Client: What is the target, and where does the antibody sit on it?

Consultant: It is a DUF1653 domain-containing protein from Betaproteobacteria. The site combines helices rich in charged side chains with strands and loops that carry aromatic and aliphatic ones.

Client: Here is the target sequence: MTPFPIDKPEPGQTFRHTDGGLYRFEGVARDSRDTAPLYIYKHLWPFDPLVWARPAIEWAGRFTAIPLSAVQEAMKGDRVAAQVQVIQAKEARRALPG

And here is the starting antibody Fv: VH: QVQLQESGPGLVKPSETLSLTCTVSGGSISDFDFYWGWIRQPPGKGLEWIGSINYTGRTYYNPSLKSRVTISVDTSKNQFSLKMNSMTAADTAVYYCARDDDDTHYVGGYYLGGYIRYWGQGTLVTVSS VL: QSALTQPPSVSGAPGQRVAISCTGSSANIGAGNAVHWYQQLPRTAPKLLIYGNSSRPSGVPDRFSGSQSGTSASLVITGLQPEDEADYFCQSSYGYSRVAVFGTGTKVTVL

Modelled complex:
């Protein structure tokens, strides 16, 4: 039996973050401090590519799977406008009363 | 309308443990977007970050304080807490609890990091014999 | 972990421009970490003034502006008002972590 969660993302699978940013799941690493599983993922759009790590327990509810074709279509759009939309979504979420 | 309120003793004897609680209203500690933190300010001096915790129990501590600090969360009470062992006169300060807005994505090409959007009103803790 | 360095005080007449420096190192601001600024009015808790180097939360007037270059950052107040008399703190992160580091603080006096 694998020690990993049953609903683990697959490498190469694409996701939309709650802020509208688009990502590709790269794989799983272990945190050298406490061996907790870290999900490794890459930002695709609309900001610069960067590889991120996040505790696997924080993934659910934050990311929603989307088809690669949807990512490719979004990347044809206005990058600056998409960046503004992500920033506004982050601020709207944080300004909510509860 | 997120509000944070510190509670706990205002006086602690040297070598004893400080225990503070922060009660959150108008928001939820279970929200995955946030860390919940403690900052202190000695009278007339600057701000020192102590540490923070998120809804999963993941903690980050100021390395200079880590050996004597524990932060915990109680999501059922919508509270988080600070324990600091081995208090000395140098630990006399106003202690603030805070909501740390977690932002792991670039804005304008920079790593944003955590920043404090909401502060508690602060509580003075005096360490005296 | 060293604090970010700020001048202890700056002053200006009403209507003037003042600037507050925040000097870090390659371990914090120079690692690409954003700088945030807080205003602390007398006998009150700090309040977020600028985040992400230059962004203003709702309710902060546009006479407050922030910038970052290299290992340093700056807060500029134009059109200085009597109510701007307060302590101002910068804050960034250490390395690529959630370990926060504050500046030493600057008292702004309105003459």

How should I read your answers?

Consultant: All structures and binding outcomes here are computed, not measured. Antibody residues are marked HC for the heavy chain or LC for the light chain, and numbering runs sequentially along each. Every mutant is compared with the template, the best design so far, and its mutations carry forward only if it becomes the new template.

Client: What happens with HC G27T and LC Y51L?

Consultant: The pair is predicted to weaken binding greatly. In the template, HC Gly27 has no stable contact, while LC Tyr51, a framework residue, lies against target Glu91 and hydrogen-bonds to it. The mutant cannot be placed reliably on the target. Leucine has no hydroxyl to make that bond, a plausible cause, though the two mutations are not separated.

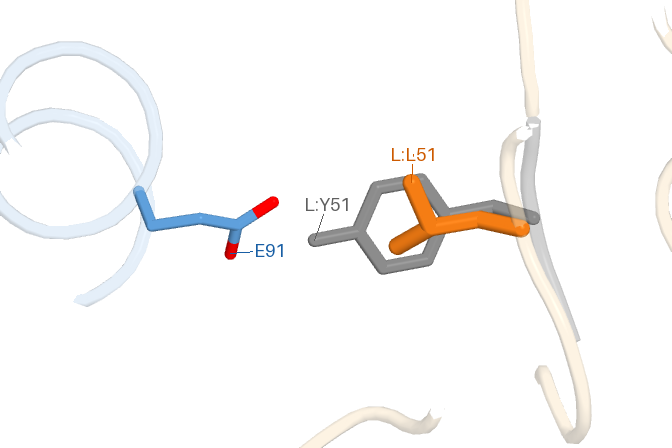
LC Y51L near target Glu91, with the mutant laid onto the template's pose, the old side chain in gray, the new one in orange and the target in blue. The close-ups each come from a single predicted structure, whose polar contacts are dashed; the text follows the consensus of the predictions, so the two can differ.

Client: How about HC Y106L?

Consultant: Predicted binding is about the same, so the template stays. HC Tyr106 in CDR-H3 rests on target Leu50, whereas leucine only grazes target Phe47 and Asp48. HC His105 also loses its packing against target His17. Those contacts seem to matter little in this setting.

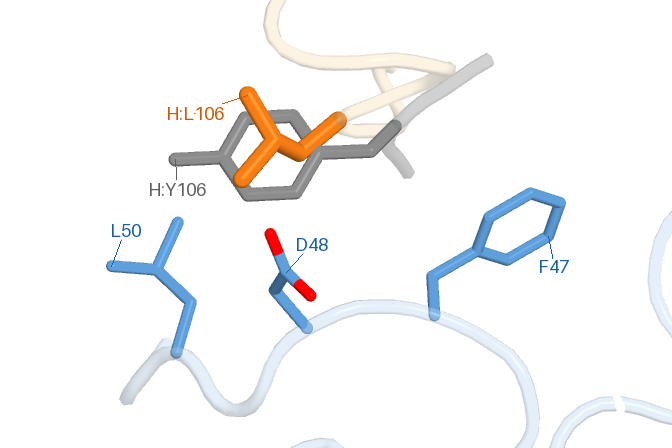
HC Y106L with target Phe47, Asp48 and Leu50.

Client: And HC D31R together with HC G108R?

Consultant: There is no clear predicted change, and neither is kept. In CDR-H1, HC Asp31 forms a salt bridge with target Arg93; arginine instead lies against target Gly98 and hydrogen-bonds to its backbone. HC Gly108 brushes target Phe47, but its replacement finds no lasting partner. Elsewhere, HC Phe32 gains contact with target Thr18 and HC His105 loses its hydrogen bond to target Lys90, so the changes may cancel.

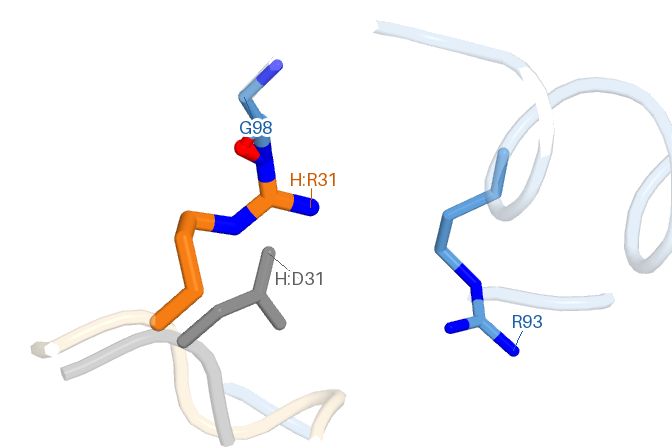
HC D31R with target Arg93 and Gly98.

Client: What do HC G27N and HC H105F do?

Consultant: They are predicted to strengthen binding, and this mutant becomes the template. HC position 27 has no stable contact before or after. In CDR-H3, HC His105 packs against target His17 and Lys90 and hydrogen-bonds to target Tyr23 and Lys90. Phenylalanine gives up those bonds and sits against target Phe47 and Lys90, while HC Phe32 picks up target Thr18. A nonpolar ring may better suit a spot between an aromatic ring and lysine's hydrocarbon stem, although the credit belongs to the pair.

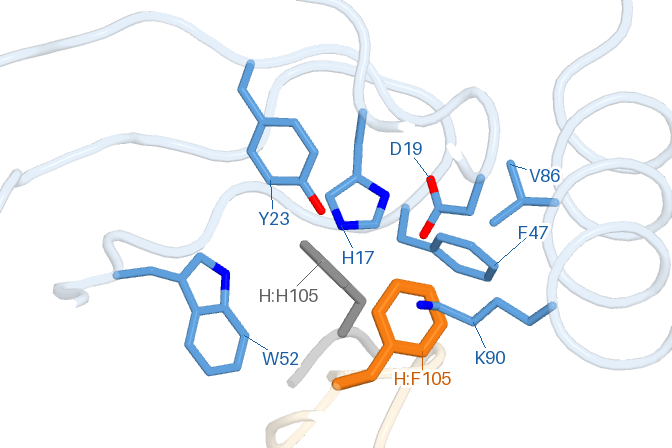
HC H105F among target His17, Tyr23, Phe47 and Lys90.

Client: What about HC T104H with HC G108N?

Consultant: Predicted binding holds level, so the template is unchanged. HC Thr104 leans on target Trp52, which histidine only skims. HC Asn108 lightly touches target Phe47 and Gln83, where glycine has no regular partner. Other CDR-H3 residues gain packing against target Val86, Asp48 and Arg94, but the added contacts bring no evident benefit.

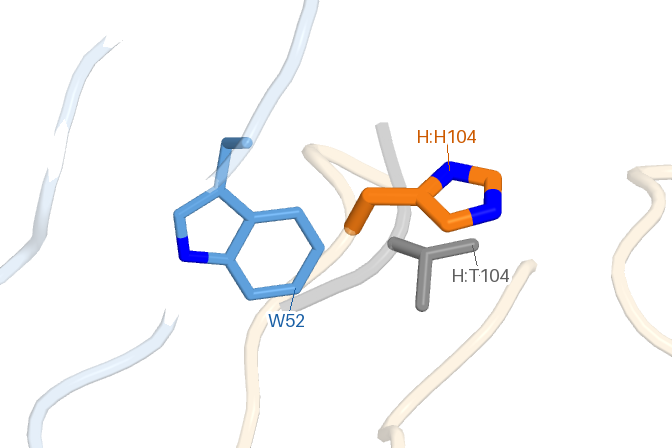
HC T104H beside target Trp52.

Client: How does HC Y106L fare on this template?

Consultant: Here it is a predicted loss and is not kept. HC Tyr106 now lies against both target Leu50 and Trp52, and leucine holds on to neither. The ring apparently has more to lose here than in the starting design, a reminder that a mutation's effect depends on its surroundings.

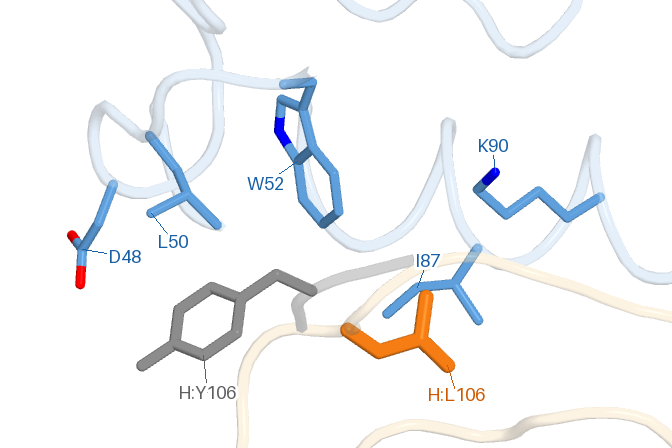
HC Y106L with target Asp48, Leu50 and Trp52.

Client: What follows from HC N54D and HC G114M?

Consultant: That mutant is far less likely to bind, by the model. HC Asn54 in CDR-H2 hydrogen-bonds to target Glu58, and HC Gly114 in CDR-H3 has no persistent contact. No dependable complex emerges afterward. Aspartate would put one negative charge beside another, but methionine could also disturb the loop by replacing a flexible glycine.

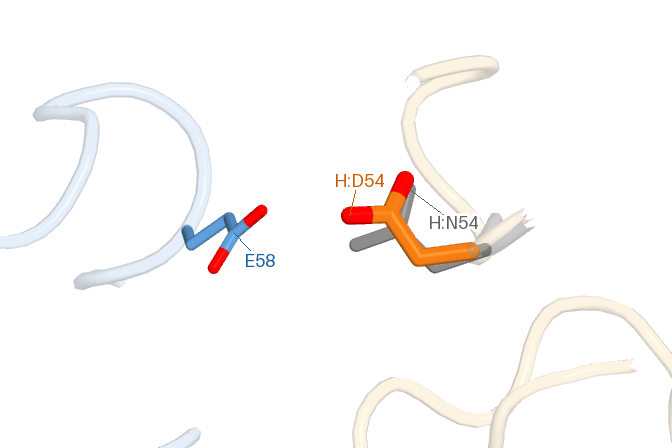
HC N54D near target Glu58, laid onto the template's pose.

Client: Suppose the mutations are HC F34V, D102N, Y115H and Y118T.

Consultant: The result is a large predicted loss. HC Phe34 in CDR-H1 packs against target Arg94, and HC Asp102, Tyr115 and Tyr118 in CDR-H3 all brush that same arginine. The mutant's position is uncertain. Changing so much around one target residue may undo its seating, but no single mutation can be blamed.

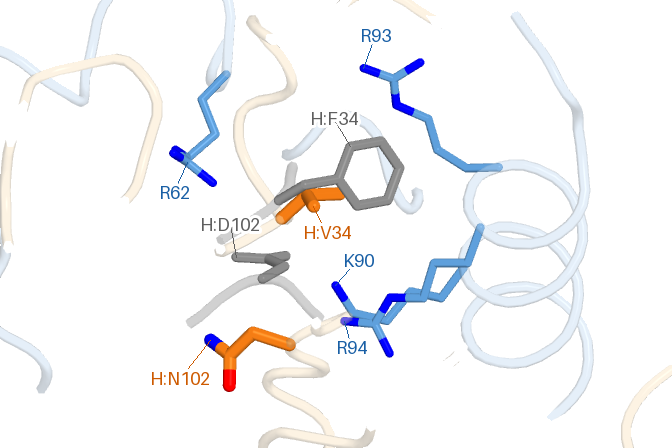
HC D102N and F34V laid onto the template's pose, with target Arg62, Lys90, Arg93 and Arg94.

Client: And HC N54F alone?

Consultant: It is predicted to diminish binding sharply. The template's hydrogen bond from HC Asn54 to target Glu58 is impossible for phenylalanine, and the mutant has no convincing placement. Taken with the aspartate mutant, this suggests that a small, neutral, polar side chain suits the position.

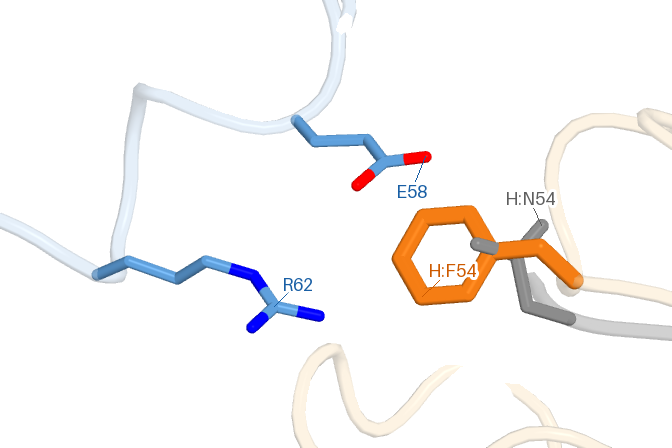
HC N54F with target Glu58 and Arg62.

Client: What about LC Y51R and LC S58N?

Consultant: Together they are predicted to weaken binding, so the template stands. Arginine swaps the hydrogen bond and packing of LC Tyr51 against target Glu91 for a salt bridge, while HC Arg117 loses its own bridge to that glutamate. HC Phe32 gains contact with target Arg93, and LC position 58 in CDR-L2 has no steady partner either way. The new charge pair may simply displace an existing one at the cost of the ring.

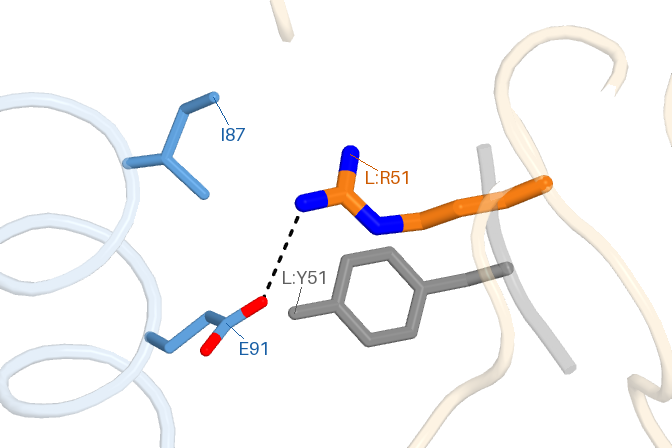
LC Y51R with target Ile87 and Glu91.

Client: How do HC D102T, Y106L, V107L and R117P turn out?

Consultant: These CDR-H3 mutations are predicted to boost binding, and all four enter the template. HC Thr102 makes a backbone hydrogen bond with target Arg94, which aspartate only grazes. HC Leu106 keeps target Leu50 but drops Trp52, and HC Leu107 rests on target Phe47 as valine does. HC Pro117 gives up arginine's salt bridge to target Glu91 and its contacts with target Arg94 and Ala95.

The whole pose also shifts. HC Asp31 now pairs with target Arg62, HC Phe32 meets target Glu58, and HC Asp33 packs against target Arg94. HC Phe32 loses target Thr18 and its backbone bond with target Arg62, and HC Asn54 loses its bond to target Glu58. The benefit may come from this reseating, and cannot be assigned to any one mutation.

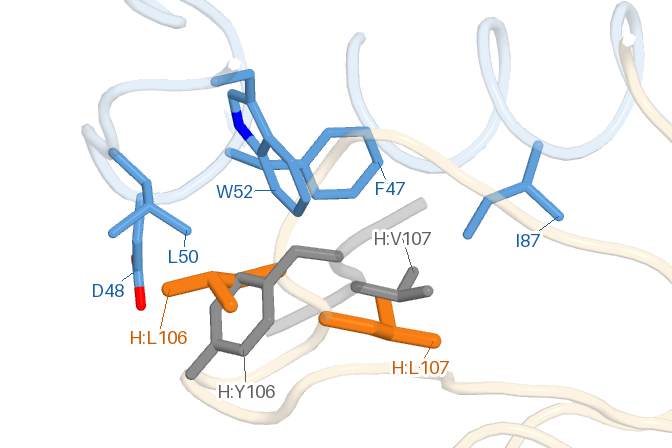
HC Y106L and V107L with target Phe47, Leu50 and Trp52.

Client: What is the prediction for HC N27R, F32L, F34Y and Y111F?

Consultant: A steep predicted loss, with no trustworthy pose. HC Asn27 has no regular contact in the template, but the three rings do: HC Phe32 with target Glu58, Gly61 and Arg62, HC Phe34 with target Arg94, and HC Tyr111 with target Leu50 and Trp52. Even conservative swaps may be too much when several packed rings change together.

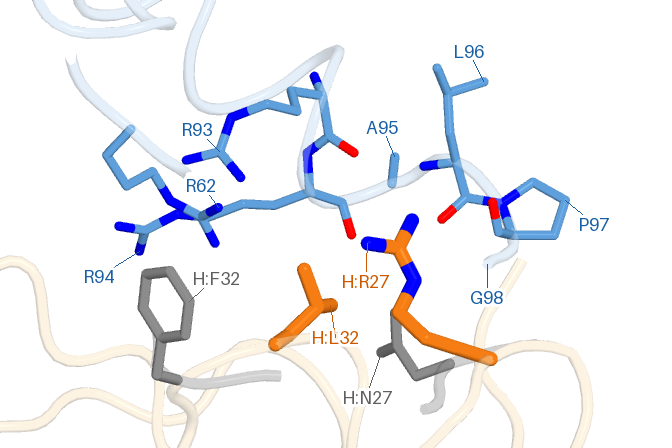
HC F32L and N27R laid onto the template's pose, with target Arg62 and Arg93 through Gly98.

Client: And HC R99Y with HC G109D?

Consultant: By the model, this mutant is much less likely to bind. In CDR-H3, HC Arg99 hydrogen-bonds to the backbone of target Arg94, and HC Gly109 just reaches target Asp48. The new contacts cannot be read reliably. Tyrosine may forfeit the bond, aspartate may be repelled by target Asp48, or both.

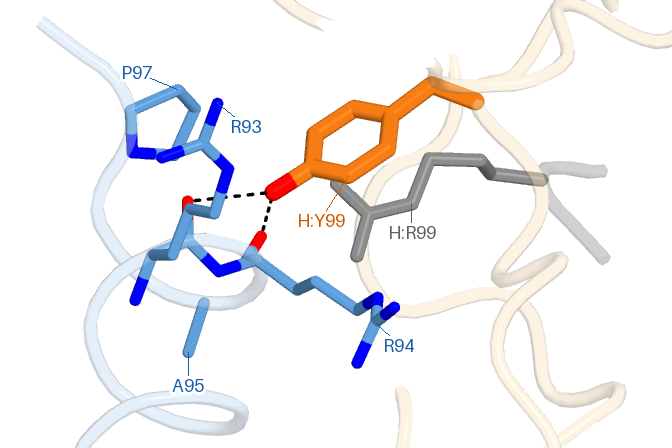
HC R99Y with target Arg93, Arg94, Ala95 and Pro97.

Client: What does HC Y115Q do?

Consultant: On its own it is predicted to weaken binding severely. HC Tyr115 in CDR-H3 hydrogen-bonds to target Lys90, and with glutamine the model settles on no clear arrangement. Glutamine can form hydrogen bonds too, so the ring's reach, rigidity or bulk probably matters.

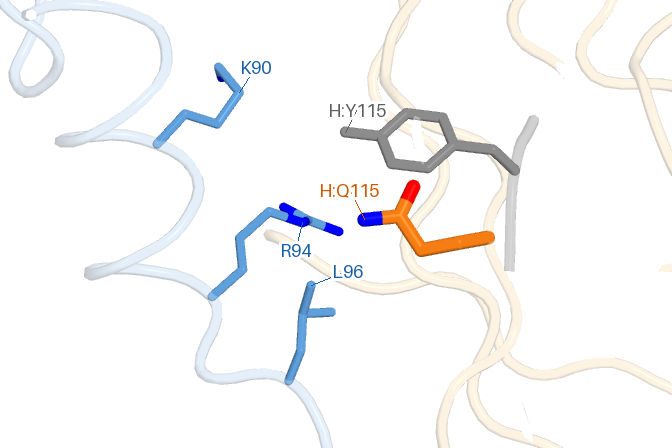
HC Y115Q with target Lys90, Arg94 and Leu96.

Client: How about HC D31W and HC T104L?

Consultant: They are predicted to diminish binding greatly. HC Asp31 has a salt bridge to target Arg62, while HC Thr104 sits on target Trp52 and makes backbone hydrogen bonds with it and target Tyr23. The mutant gives no reliable complex. Tryptophan removes the charge and leucine may crowd the loop against the strands, so either could be responsible.

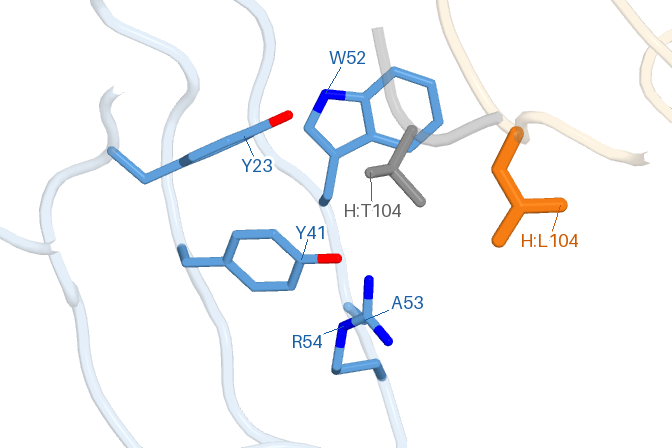
HC T104L laid onto the template's pose, with target Tyr23, Tyr41, Trp52 and Arg54.

Client: What about LC S55I?

Consultant: It brings a predicted gain and joins the template. LC Ser55 in CDR-L2 hardly reaches target Ile87, whereas isoleucine packs against it. The larger nonpolar side chain probably covers a hydrophobic spot on the helix, and here the effect belongs to one mutation.

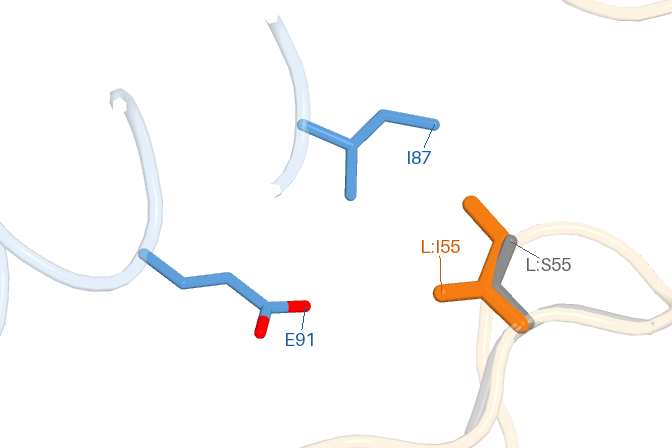
LC S55I with target Ile87 and Glu91.

Client: What do HC T104H and HC G108N do on this template?

Consultant: Again predicted binding barely moves, and they are left out. Histidine keeps threonine's packing against target Trp52 and its backbone bond with target Tyr23, but not the one with Trp52. HC Asn108 adds a backbone hydrogen bond with target Asp48, which glycine only brushes. One bond may offset the other.

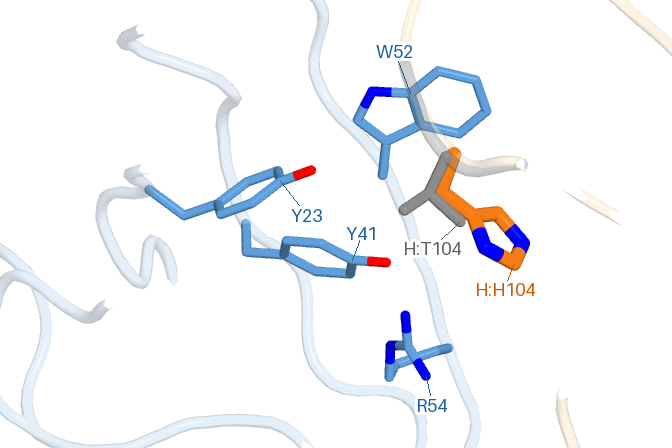
HC T104H with target Tyr23, Tyr41, Trp52 and Arg54.

Client: And HC N27G, T102D, F105H and L107I?

Consultant: This is a large predicted loss, so the template stays. Three of the mutations restore starting residues. HC position 27 still only grazes the target's tail, HC Asp102 keeps the backbone bond with target Arg94, and HC Ile107 stays on target Phe47. HC His105 also keeps target Phe47, adding contact with target Lys90 and hydrogen bonds to target Asp19 and Tyr23.

These local contacts do not explain the result. Farther off, HC Asp31 switches from target Arg62 to Arg93, HC Asp33 loses its bridge to target Arg62, and HC Phe32 leaves target Glu58. The antibody may be slipping back toward its earlier seating.

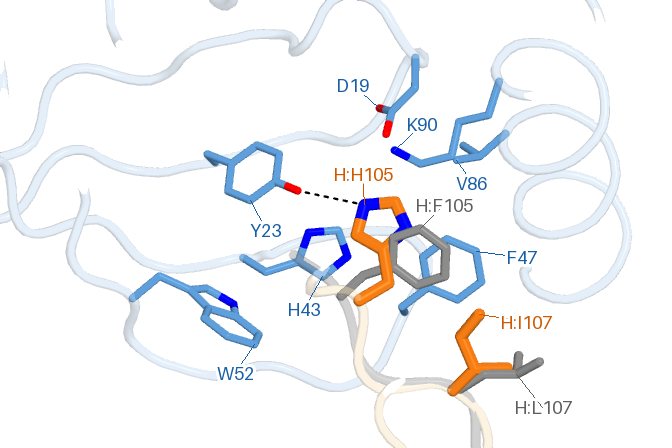
HC F105H and L107I with target Asp19, Tyr23, Phe47 and Lys90.

Client: Which design is best overall?

Consultant: It is the template carrying HC G27N, D102T, H105F, Y106L, V107L and R117P, plus LC S55I. By the model, it is far more likely to bind than the starting design, and its interface is predicted with confidence.

Its sequence is: VH: QVQLQESGPGLVKPSETLSLTCTVSGNSISDFDFYWGWIRQPPGKGLEWIGSINYTGRTYYNPSLKSRVTISVDTSKNQFSLKMNSMTAADTAVYYCARDDTDTFLLGGYYLGGYIPYWGQGTLVTVSS VL: QSALTQPPSVSGAPGQRVAISCTGSSANIGAGNAVHWYQQLPRTAPKLLIYGNSIRPSGVPDRFSGSQSGTSASLVITGLQPEDEADYFCQSSYGYSRVAVFGTGTKVTVL

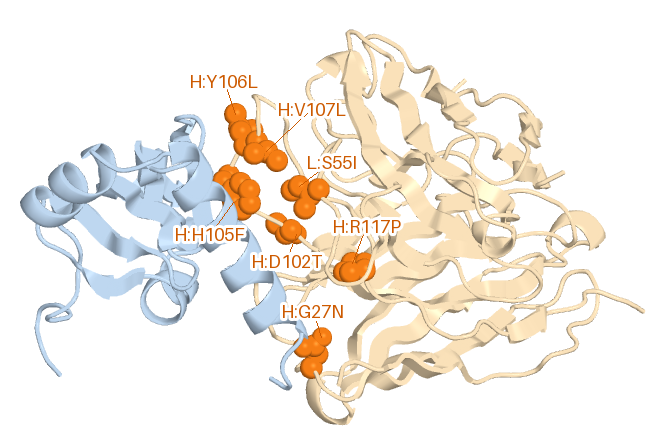
The whole final complex, with the target in pale blue, the antibody in pale orange and side chains that differ from the start as orange spheres.

Client: So what does this target want from a binder?

Consultant: The predictions favor acidic side chains facing its basic helices: HC Asp31, Asp33, Asp101 and Asp103 share target Arg62, Lys90, Arg93 and Arg94. Target Arg94 is a hub, also held by HC Phe34, Arg99 and Thr102. They favor nonpolar side chains on the hydrophobic patches, with HC Phe105 and Leu107 on target Phe47, HC Leu106 on target Leu50, and LC Ile55 on target Ile87. Aromatic rings complete the interface: HC Phe32 on target Glu58 and Arg62, HC Tyr111 beside HC Thr104 on target Trp52, and the hydrogen-bonding HC Tyr115 and LC Tyr51 at target Lys90 and Glu91, respectively.

Single mutations give the clearest advice: use isoleucine at LC 55, keep tyrosine at HC 115, and avoid phenylalanine at HC 54. Combined mutants argue less directly against replacing LC Tyr51, putting acids beside target Asp48 or Glu58, or changing several packed rings at once. An extra hydrogen bond or salt bridge does not by itself bring a predicted gain, so weigh each mutation by what happens across the whole interface.